# Tuning a minibinder against an AMP-binding enzyme domain

The target is an AMP-binding enzyme C-terminal domain-containing protein from Pseudomonadota: MNVSGHRLGTAELDSALVSHPDVAEAAVVGYPHDIKGEAIYVYVTPMDGVELAANATELLKQHVRVEMGPVATPELIQWVDALPKTRSGKIMRRILRKIAADDFGNLGDTSTLNDPSVVDVLIEGRLNRTDS

The starting design is a 70-residue minibinder: DIRRFIRALSTAELRRLKRRLQKLHIAVTVILEYDDESPDDTPEEIFYYRLYDMIKYLLRAVRAELRRRQ

Co-folded model of the target and the binder:
């Protein structure tokens, strides 16, 4: 969760996620949750050439539970083909945070992303949709 | 050849190296997360992203070797 003084906790979770052999990249954000107040939303990309098993999400959650315990276990894991990045590979977590919070009208300037179309794909794949 | 070097280390040395690389990985990730509001890529940001990728690659190699020894 990203609260002042808590950024190290999300970095540890990022490191735990990418330690899984099937995960190429990970980005961790918080999102509003009806019961918890704020819960963990994770975006992950698979390693090149990996075909994900049907239970890949549950396996990844268990991997995190072993590494960091149950409180840090992500509520939602969205497997994606790409993350919103600059040309240098900087993952724009601000955009991911706003998508997870259902705040699409306030994404800011997406024209500096290497591939702005990734944003539409991420929105369409949201796991916490209330209007699905 | 980094893979040959990793295979030459003892299991205890590999576990120690893994622990140190994990700490470095987290530290670099904190640096990168502080600057996630700007789209501008400075030479320092590019350096840290390359360092992040290098550490991730090394950790994968160390972890793979530890699994092979199990």
């Amino acid at each position: 969760m990203n609260v002042s003084g808590h950024r190290l906790g999300t970095a540890e979770l990022d490191s735990a996620l990418v330690s899984h052999p099937d995960v190429a990249e990970a980005a961790v954000v918080g999102y509003p949750h009806d019961i918890k107040g704020e819960a963990i939303y994770v975006y992950v990309t698979p390693m090149d050439g990996v075909e994900l098993a049907a239970n890949a999400t549950e396996l990844l959650k268990q991997h995190v539970r072993v590494e960091m315990g149950p409180v840090a276990t992500p509520e939602l894991i969205q497997w994606v083909d790409a993350l919103p990045k600059t040309r240098s590979g900087k993952i724009m977590r601000r955009i991911l945070r706003k998508i997870a919070a259902d705040d699409f009208g306030n994404l800011g300037d997406t024209s500096t992303l290497n591939d702005p179309s990734v944003v539409d794909v991420l929105i369409e794949g949201r796991l916490n949709r209330t209007d699905s | 050849d980094i893979r040959r070097f990793i295979r030459a280390l003892s299991t205890a040395e590999l576990r120690r190296l893994k622990r140190r690389l994990q700490k470095l990985h987290i530290a670099v990730t904190v640096i990168l997360e502080y600057d996630d509001e700007s789209p501008d890529d400075t030479p320092e940001e590019i350096f840290y992203y390359r360092l992040y990728d290098m550490i991730k690659y090394l950790l994968r190699a160390v972890r793979a070797e530890l699994r092979r020894r199990q």

The binder's second helix lies along a target helix bearing Ala11, Glu12, Asp14 and Ser15. The following binder loop passes target Lys90, Arg93 and Arg97, and the third helix reaches across to target Ala24 and Met47.

All structures and outcomes here are computed, with each mutation's effect inferred from a predicted interface rather than measured. Each trial modifies the parent sequence, meaning the best design so far.

## Trial 1: Q22L and E33Y

Q: What do Q22L and E33Y do in the second helix?

A: Predicted affinity increases, and both are kept. Binder Glu33 paired with target Arg93 but sat near the negative Asp14. Tyr33 hydrogen-bonds to that aspartate and the target's Val28 backbone while still resting against Arg93, plausibly replacing repulsion with a snug fit. Binder Leu22 only grazes target Ser15, though its contribution cannot be separated.

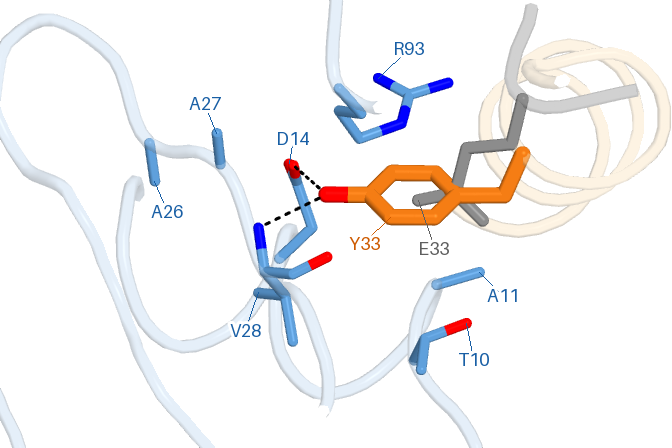
E33Y, with the old side chain gray, the new one orange, and target residues including Asp14, Val28 and Arg93 blue. Only one of the repeated predictions is pictured each time, with dashes for its possible hydrogen bonds; the discussion ignores those that don't recur across predictions.

## Trial 2: Y33L and I46M

Q: How does the design respond to Y33L with I46M?

A: The pair is computed to be unfavorable. Binder Leu33 still touches target Thr10 and Arg93 but has no hydroxyl to bond with Asp14 or Val28, a likely cost. Binder Met46 meets target Ser88 as isoleucine did.

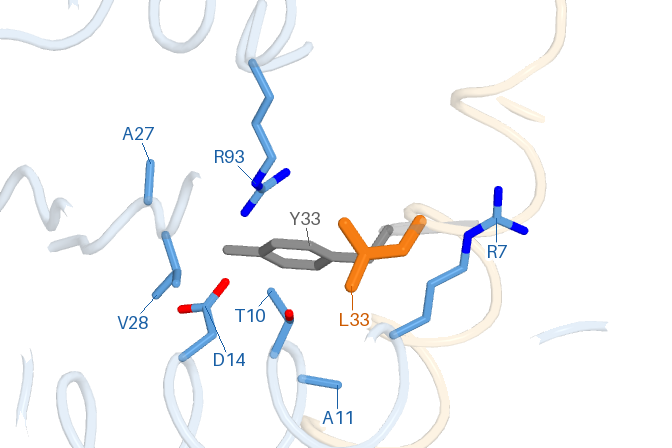
Y33L among target Thr10, Asp14, Val28 and Arg93.

## Trial 3: V30R and E37D

Q: What follows from V30R and E37D?

A: They are expected to enhance affinity and join the parent sequence. Binder Arg30 retains valine's contact with target Ala11 and adds a salt bridge to Glu12, which may explain the gain. The shorter binder Asp37 loses glutamate's bridge to target Arg97 in this model.

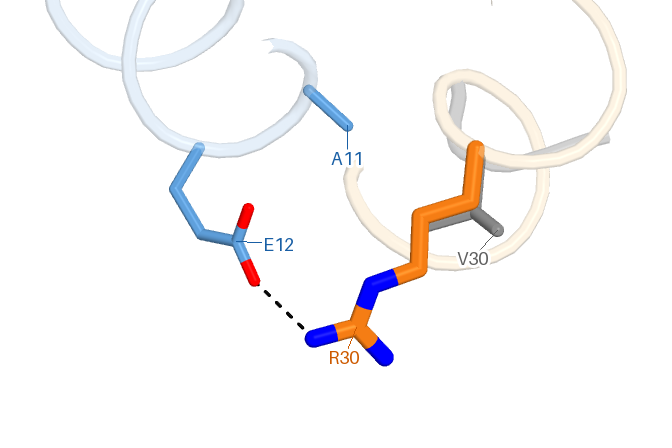
V30R beside target Ala11 and Glu12.

## Trial 4: R30K and K56S

Q: How do R30K and K56S fare?

A: Predicted affinity decreases sharply, and the binder shifts. Its Lys30 reproduces arginine's contacts, so suspicion falls on Ser56, which seems too short to replace lysine against target Val18 and the Ala24 backbone.

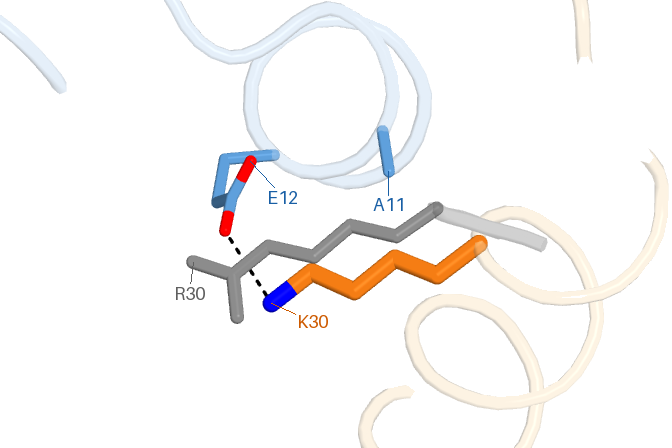
R30K beside target Ala11 and Glu12.

## Trial 5: R63K

Q: What does R63K do on its own?

A: It is computed to be favorable and is carried forward. Binder Arg63 lay against target Ser19. In a shifted pose, Lys63 touches target Met47 and hydrogen-bonds to the backbone of Val18, His20 and Val23. Lysine's compact ammonium group probably suits this cluster of carbonyls better than arginine's broad, flat tip.

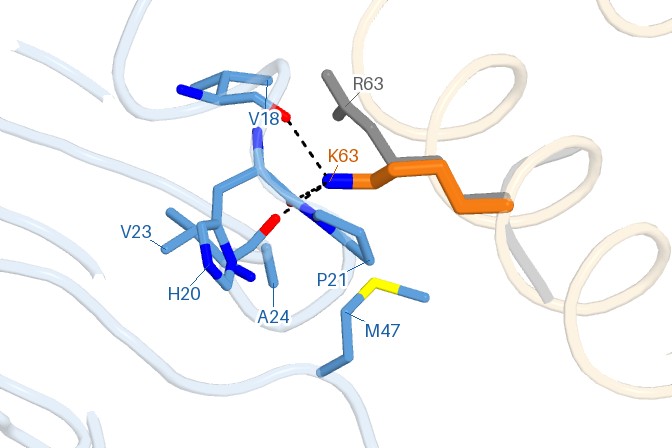
R63K near target Val18, His20, Val23 and Met47, with the old binder laid onto the new pose.

## Trial 6: R30E and R67N

Q: What happens with R30E and R67N?

A: Predicted affinity is about the same, so the parent sequence stays. Binder Glu30 now faces a like charge in target Glu12. Binder Asn67 keeps the bond to the target's Pro21 backbone but gives up the salt bridge to Asp22. Neither arginine's bridge appears essential.

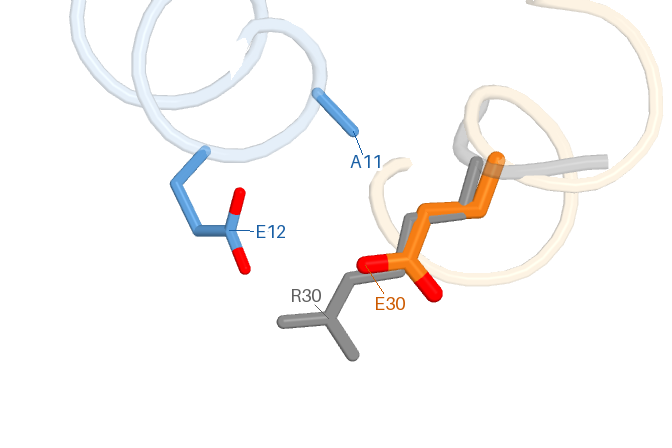
R30E beside target Ala11 and Glu12.

## Trial 7: K18Y and H25Y

Q: What is the effect of two tyrosines, K18Y and H25Y?

A: The pair is computed to be neutral and is set aside. Binder Tyr18 preserves the bond to the target's Ser19 backbone. Binder Tyr25 covers the same residues as histidine, moving its hydrogen bond from target Ser15 to Asp14 in what looks like an even trade.

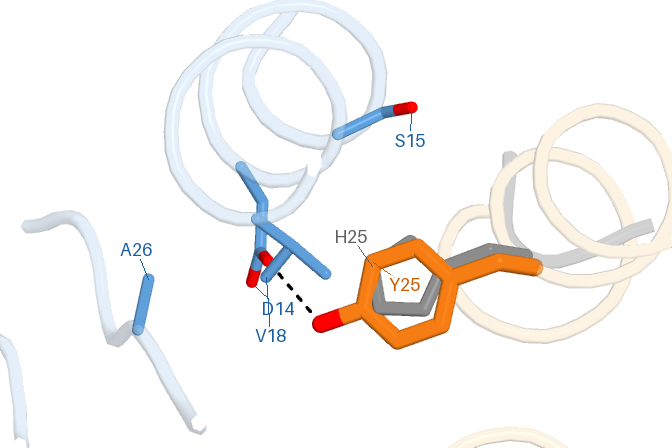
H25Y against target Asp14, Ser15 and Val18.

## Trial 8: D37M and R60Y

Q: Where do D37M and R60Y take the design?

A: They are expected to reduce affinity. In the current parent sequence, binder Asp37 pairs with target Arg97, whereas Met37 hardly reaches that basic patch. Binder Tyr60 stays on target Met47 and exchanges contact with Ala24 for hydrogen bonds to Asp48. Losing either charged side chain could outweigh those bonds.

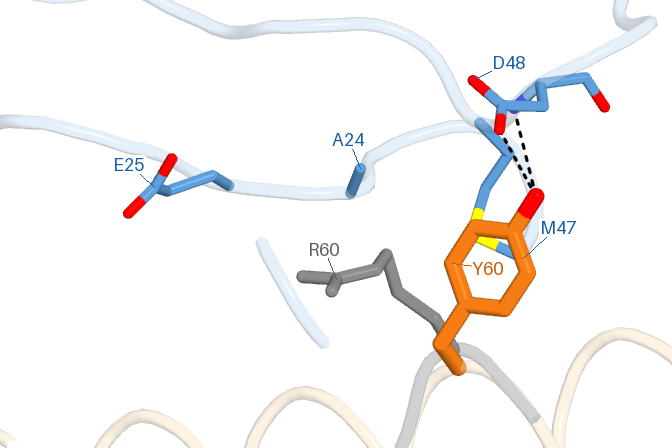
R60Y near target Ala24, Met47 and Asp48.

## Trial 9: Y33W and Y49D

Q: What comes of Y33W with Y49D?

A: Predicted affinity decreases. Binder Trp33, perhaps too bulky, loses tyrosine's bonds to target Asp14 and Val28 and finds no lasting contact. Binder Asp49 largely leaves target Lys90 despite their opposite charges, suggesting that the ring's packing matters there.

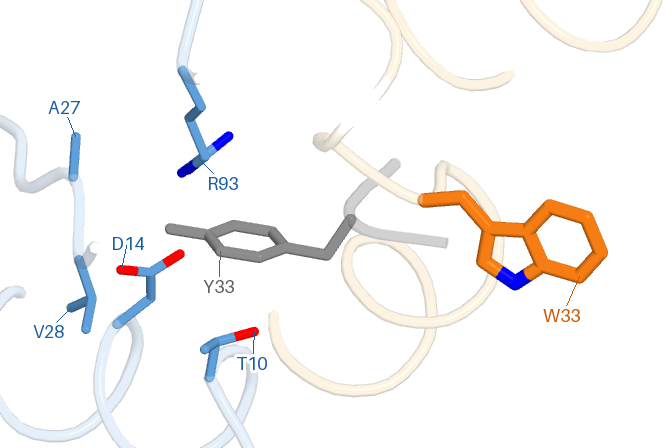
Y33W near target Thr10, Asp14, Val28 and Arg93.

## Trial 10: Y33E and Y49W

Q: How do Y33E and Y49W play out at the same positions?

A: Predicted affinity holds roughly steady, and neither is adopted. Binder Glu33 swaps tyrosine's hydrogen bonds for ones to target Thr10 and the Ala11 backbone. Binder Trp49 spreads from target Lys90 onto Gly89 and Ile91. These new contacts may compensate for the missing tyrosine at binder position 33.

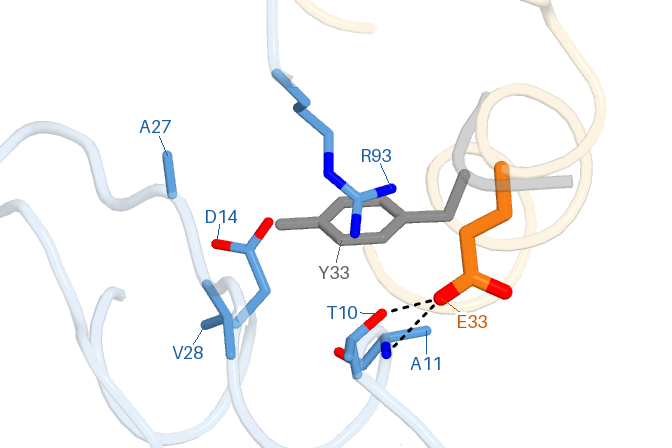
Y33E near target Thr10, Ala11 and Asp14.

## Trial 11: R30H and K56W

Q: What do R30H and K56W change?

A: The combination is computed to be unfavorable. Binder His30 offers target Glu12 a hydrogen bond in place of a salt bridge. Binder Trp56 bonds to the target's Ala24 backbone but cannot pair with Glu25 as lysine now does. Since position 30 tolerated a charge reversal, Trp56 is the likelier cause.

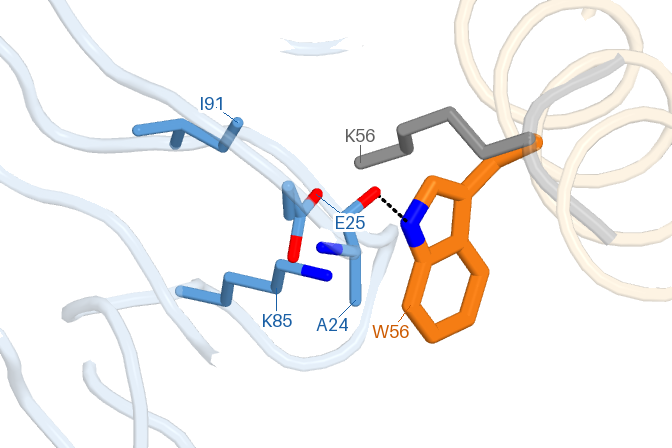
K56W near target Ala24, Glu25 and Lys85.

## Trial 12: H25L and T29L

Q: What is the effect of two leucines, H25L and T29L?

A: Predicted affinity increases, and both enter the parent sequence. Binder Leu25 gives up histidine's hydrogen bond but stays against target Ser15 and Val18. Binder Leu29 covers target Ala11 and Asp14, as threonine did. One turn apart, the leucines may form a better nonpolar surface against the target helix, which binder Tyr33 also contacts more broadly.

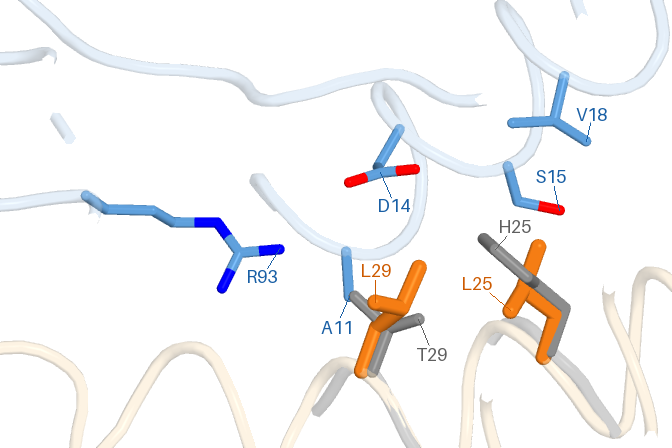
H25L and T29L along target Ala11, Asp14, Ser15 and Val18.

## Trial 13: L25R and K56R

Q: How does the design take two arginines, L25R and K56R?

A: They are expected to reduce affinity greatly. Binder Arg25 adds hydrogen bonds to target Ser15 and Ser19, but binder Lys18 and Leu22 lose their own bonds to that stretch. Binder Arg56 keeps the bridge to target Glu25. Crowding a large, charged group into leucine's place may be the problem, although neither mutation is tested alone.

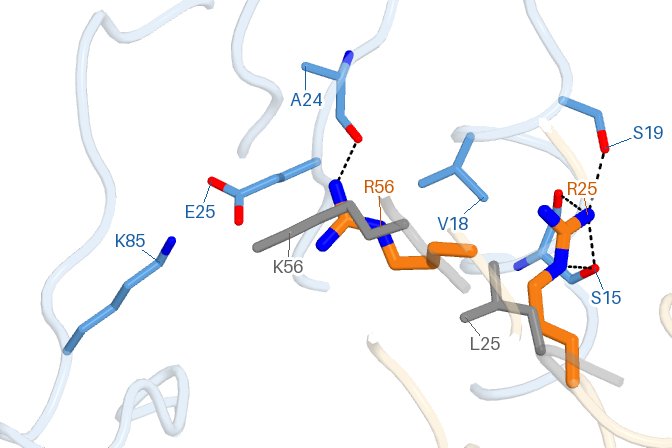
L25R and K56R with target Ser15, Ser19, Ala24 and Glu25.

## Trial 14: D41E and Y49W

Q: What results from D41E with Y49W?

A: Little change in affinity is predicted, and the parent sequence stands. Binder Glu41 keeps the bond to target Ser88, and binder Trp49 again reaches target Ile91. Meanwhile, binder Tyr33 loses its hold on target Val28, possibly cancelling any benefit.

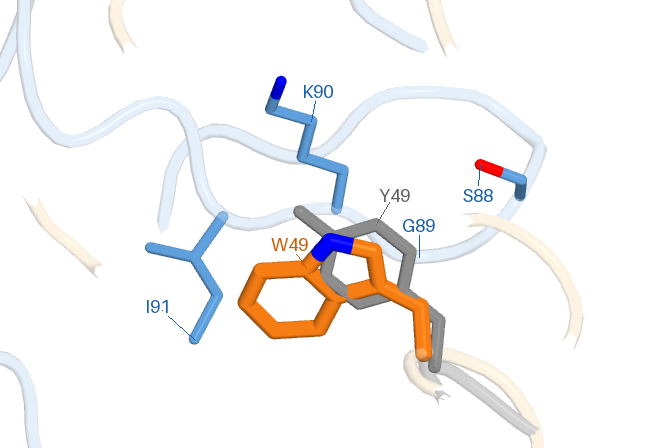
Y49W beside target Gly89, Lys90 and Ile91.

## Trial 15: L22K and L32I

Q: How do L22K and L32I affect the design?

A: They are computed to be strongly unfavorable. Binder Leu22 rested on target Val18 and Ser19. Lys22 makes no stable contact, and nearby binder Lys18 and Leu25 lose contacts too. Binder position 32 only brushes target Arg93 either way, so losing Leu22 is the more probable cause.

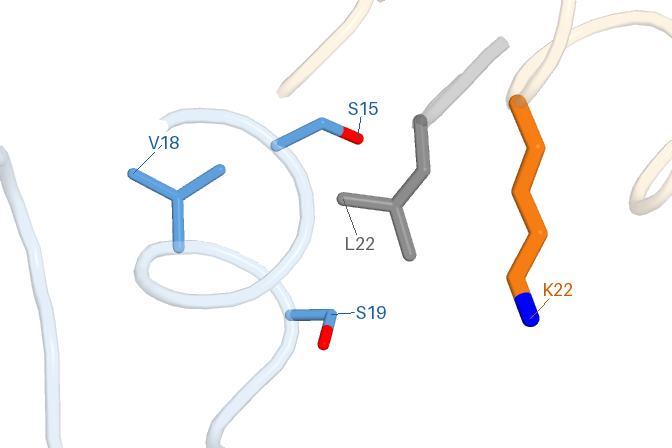
L22K near target Ser15, Val18 and Ser19.

## Trial 16: F5R and K18L

Q: What happens with F5R and K18L?

A: Predicted affinity is essentially unchanged, and neither is retained. Binder position 5 stays off the target. Binder Leu18 drops lysine's contacts with target Ser19, which therefore seem dispensable.

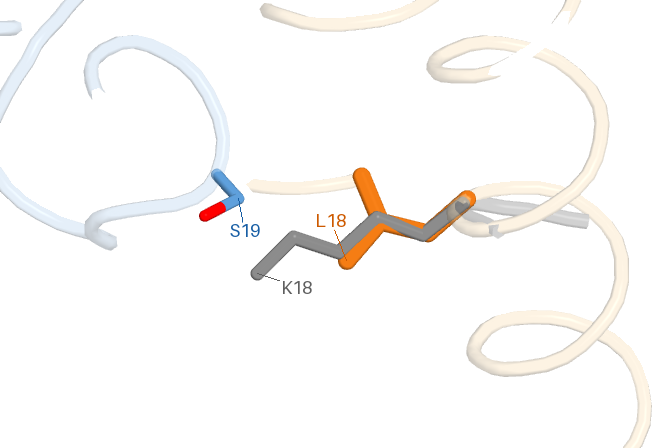
K18L near target Ser19.

## Trial 17: T11I and M54A

Q: What do T11I and M54A do?

A: They are computed to be neutral, leaving the parent sequence in place. This fits their location, since neither binder position engages the target before or after mutation.

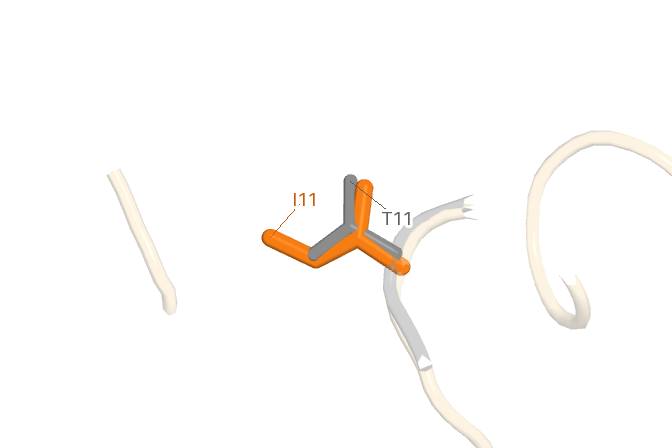
T11I, with no target residue close enough to draw.

## Trial 18: F5R and P39A

Q: How does F5R fare alongside P39A?

A: Affinity is expected to stay about level, and the pair is not kept. Binder Arg5 again sits clear of the interface. Binder Ala39 loses proline's contact with target Thr112, which may be minor or offset by a new salt bridge from binder Arg60 to target Glu25.

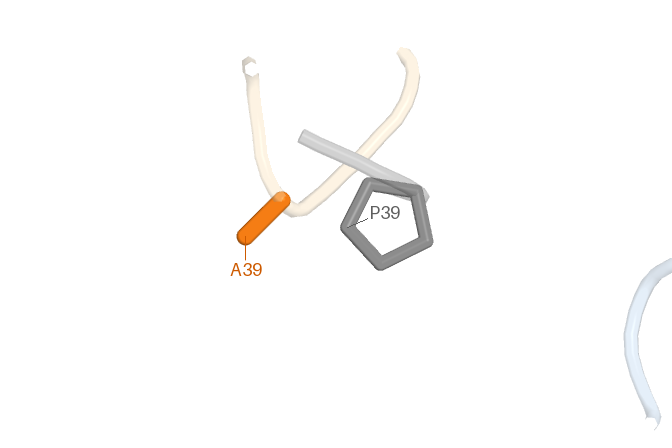
P39A, with the old binder laid onto the new pose and no target residue close enough to draw.

## What this target wants from a binder

The best design comes from trial 12 and carries Q22L, H25L, T29L, V30R, E33Y, E37D and R63K. Its interface is modelled with confidence, and its predicted affinity is far above the starting design's.

Final sequence: DIRRFIRALSTAELRRLKRRLLKLLIAVLRILYYDDDSPDDTPEEIFYYRLYDMIKYLLRAVKAELRRRQ

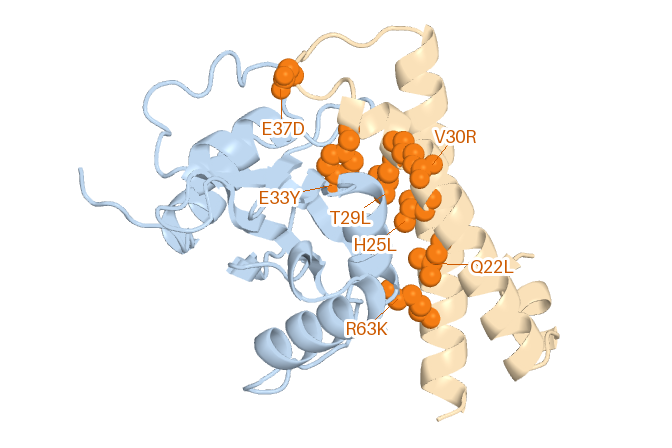
The final complex, with the target pale blue, the binder pale orange and the changed side chains as orange spheres.

The predictions favor leucines at binder positions 22, 25 and 29, covering the target helix from Ala11 to Ser19. Next to them, binder Tyr33 combines packing with hydrogen bonds to target Asp14 and the Val28 backbone, although glutamate is tolerated there alongside binder Trp49.

On the binder's third helix, they favor an aromatic ring at 49 against target Lys90, lysine at 56 beside target Glu25, and lysine at 63 among the backbone carbonyls of target Val18, His20 and Val23. Only R63K is tested alone, so the other preferences are inferred from paired mutations. An acidic binder residue at 37 appears to suit target Arg97, while binder positions 5, 11, 18, 30, 39, 54 and 67 accept at least some change.

The predictions argue against positive charges at binder positions 22 and 25, leucine or tryptophan at 33, aspartate at 49, and replacing Lys56. On this surface, extra hydrogen bonds do not reliably raise predicted affinity, and they seem most useful when the surrounding contacts stay intact.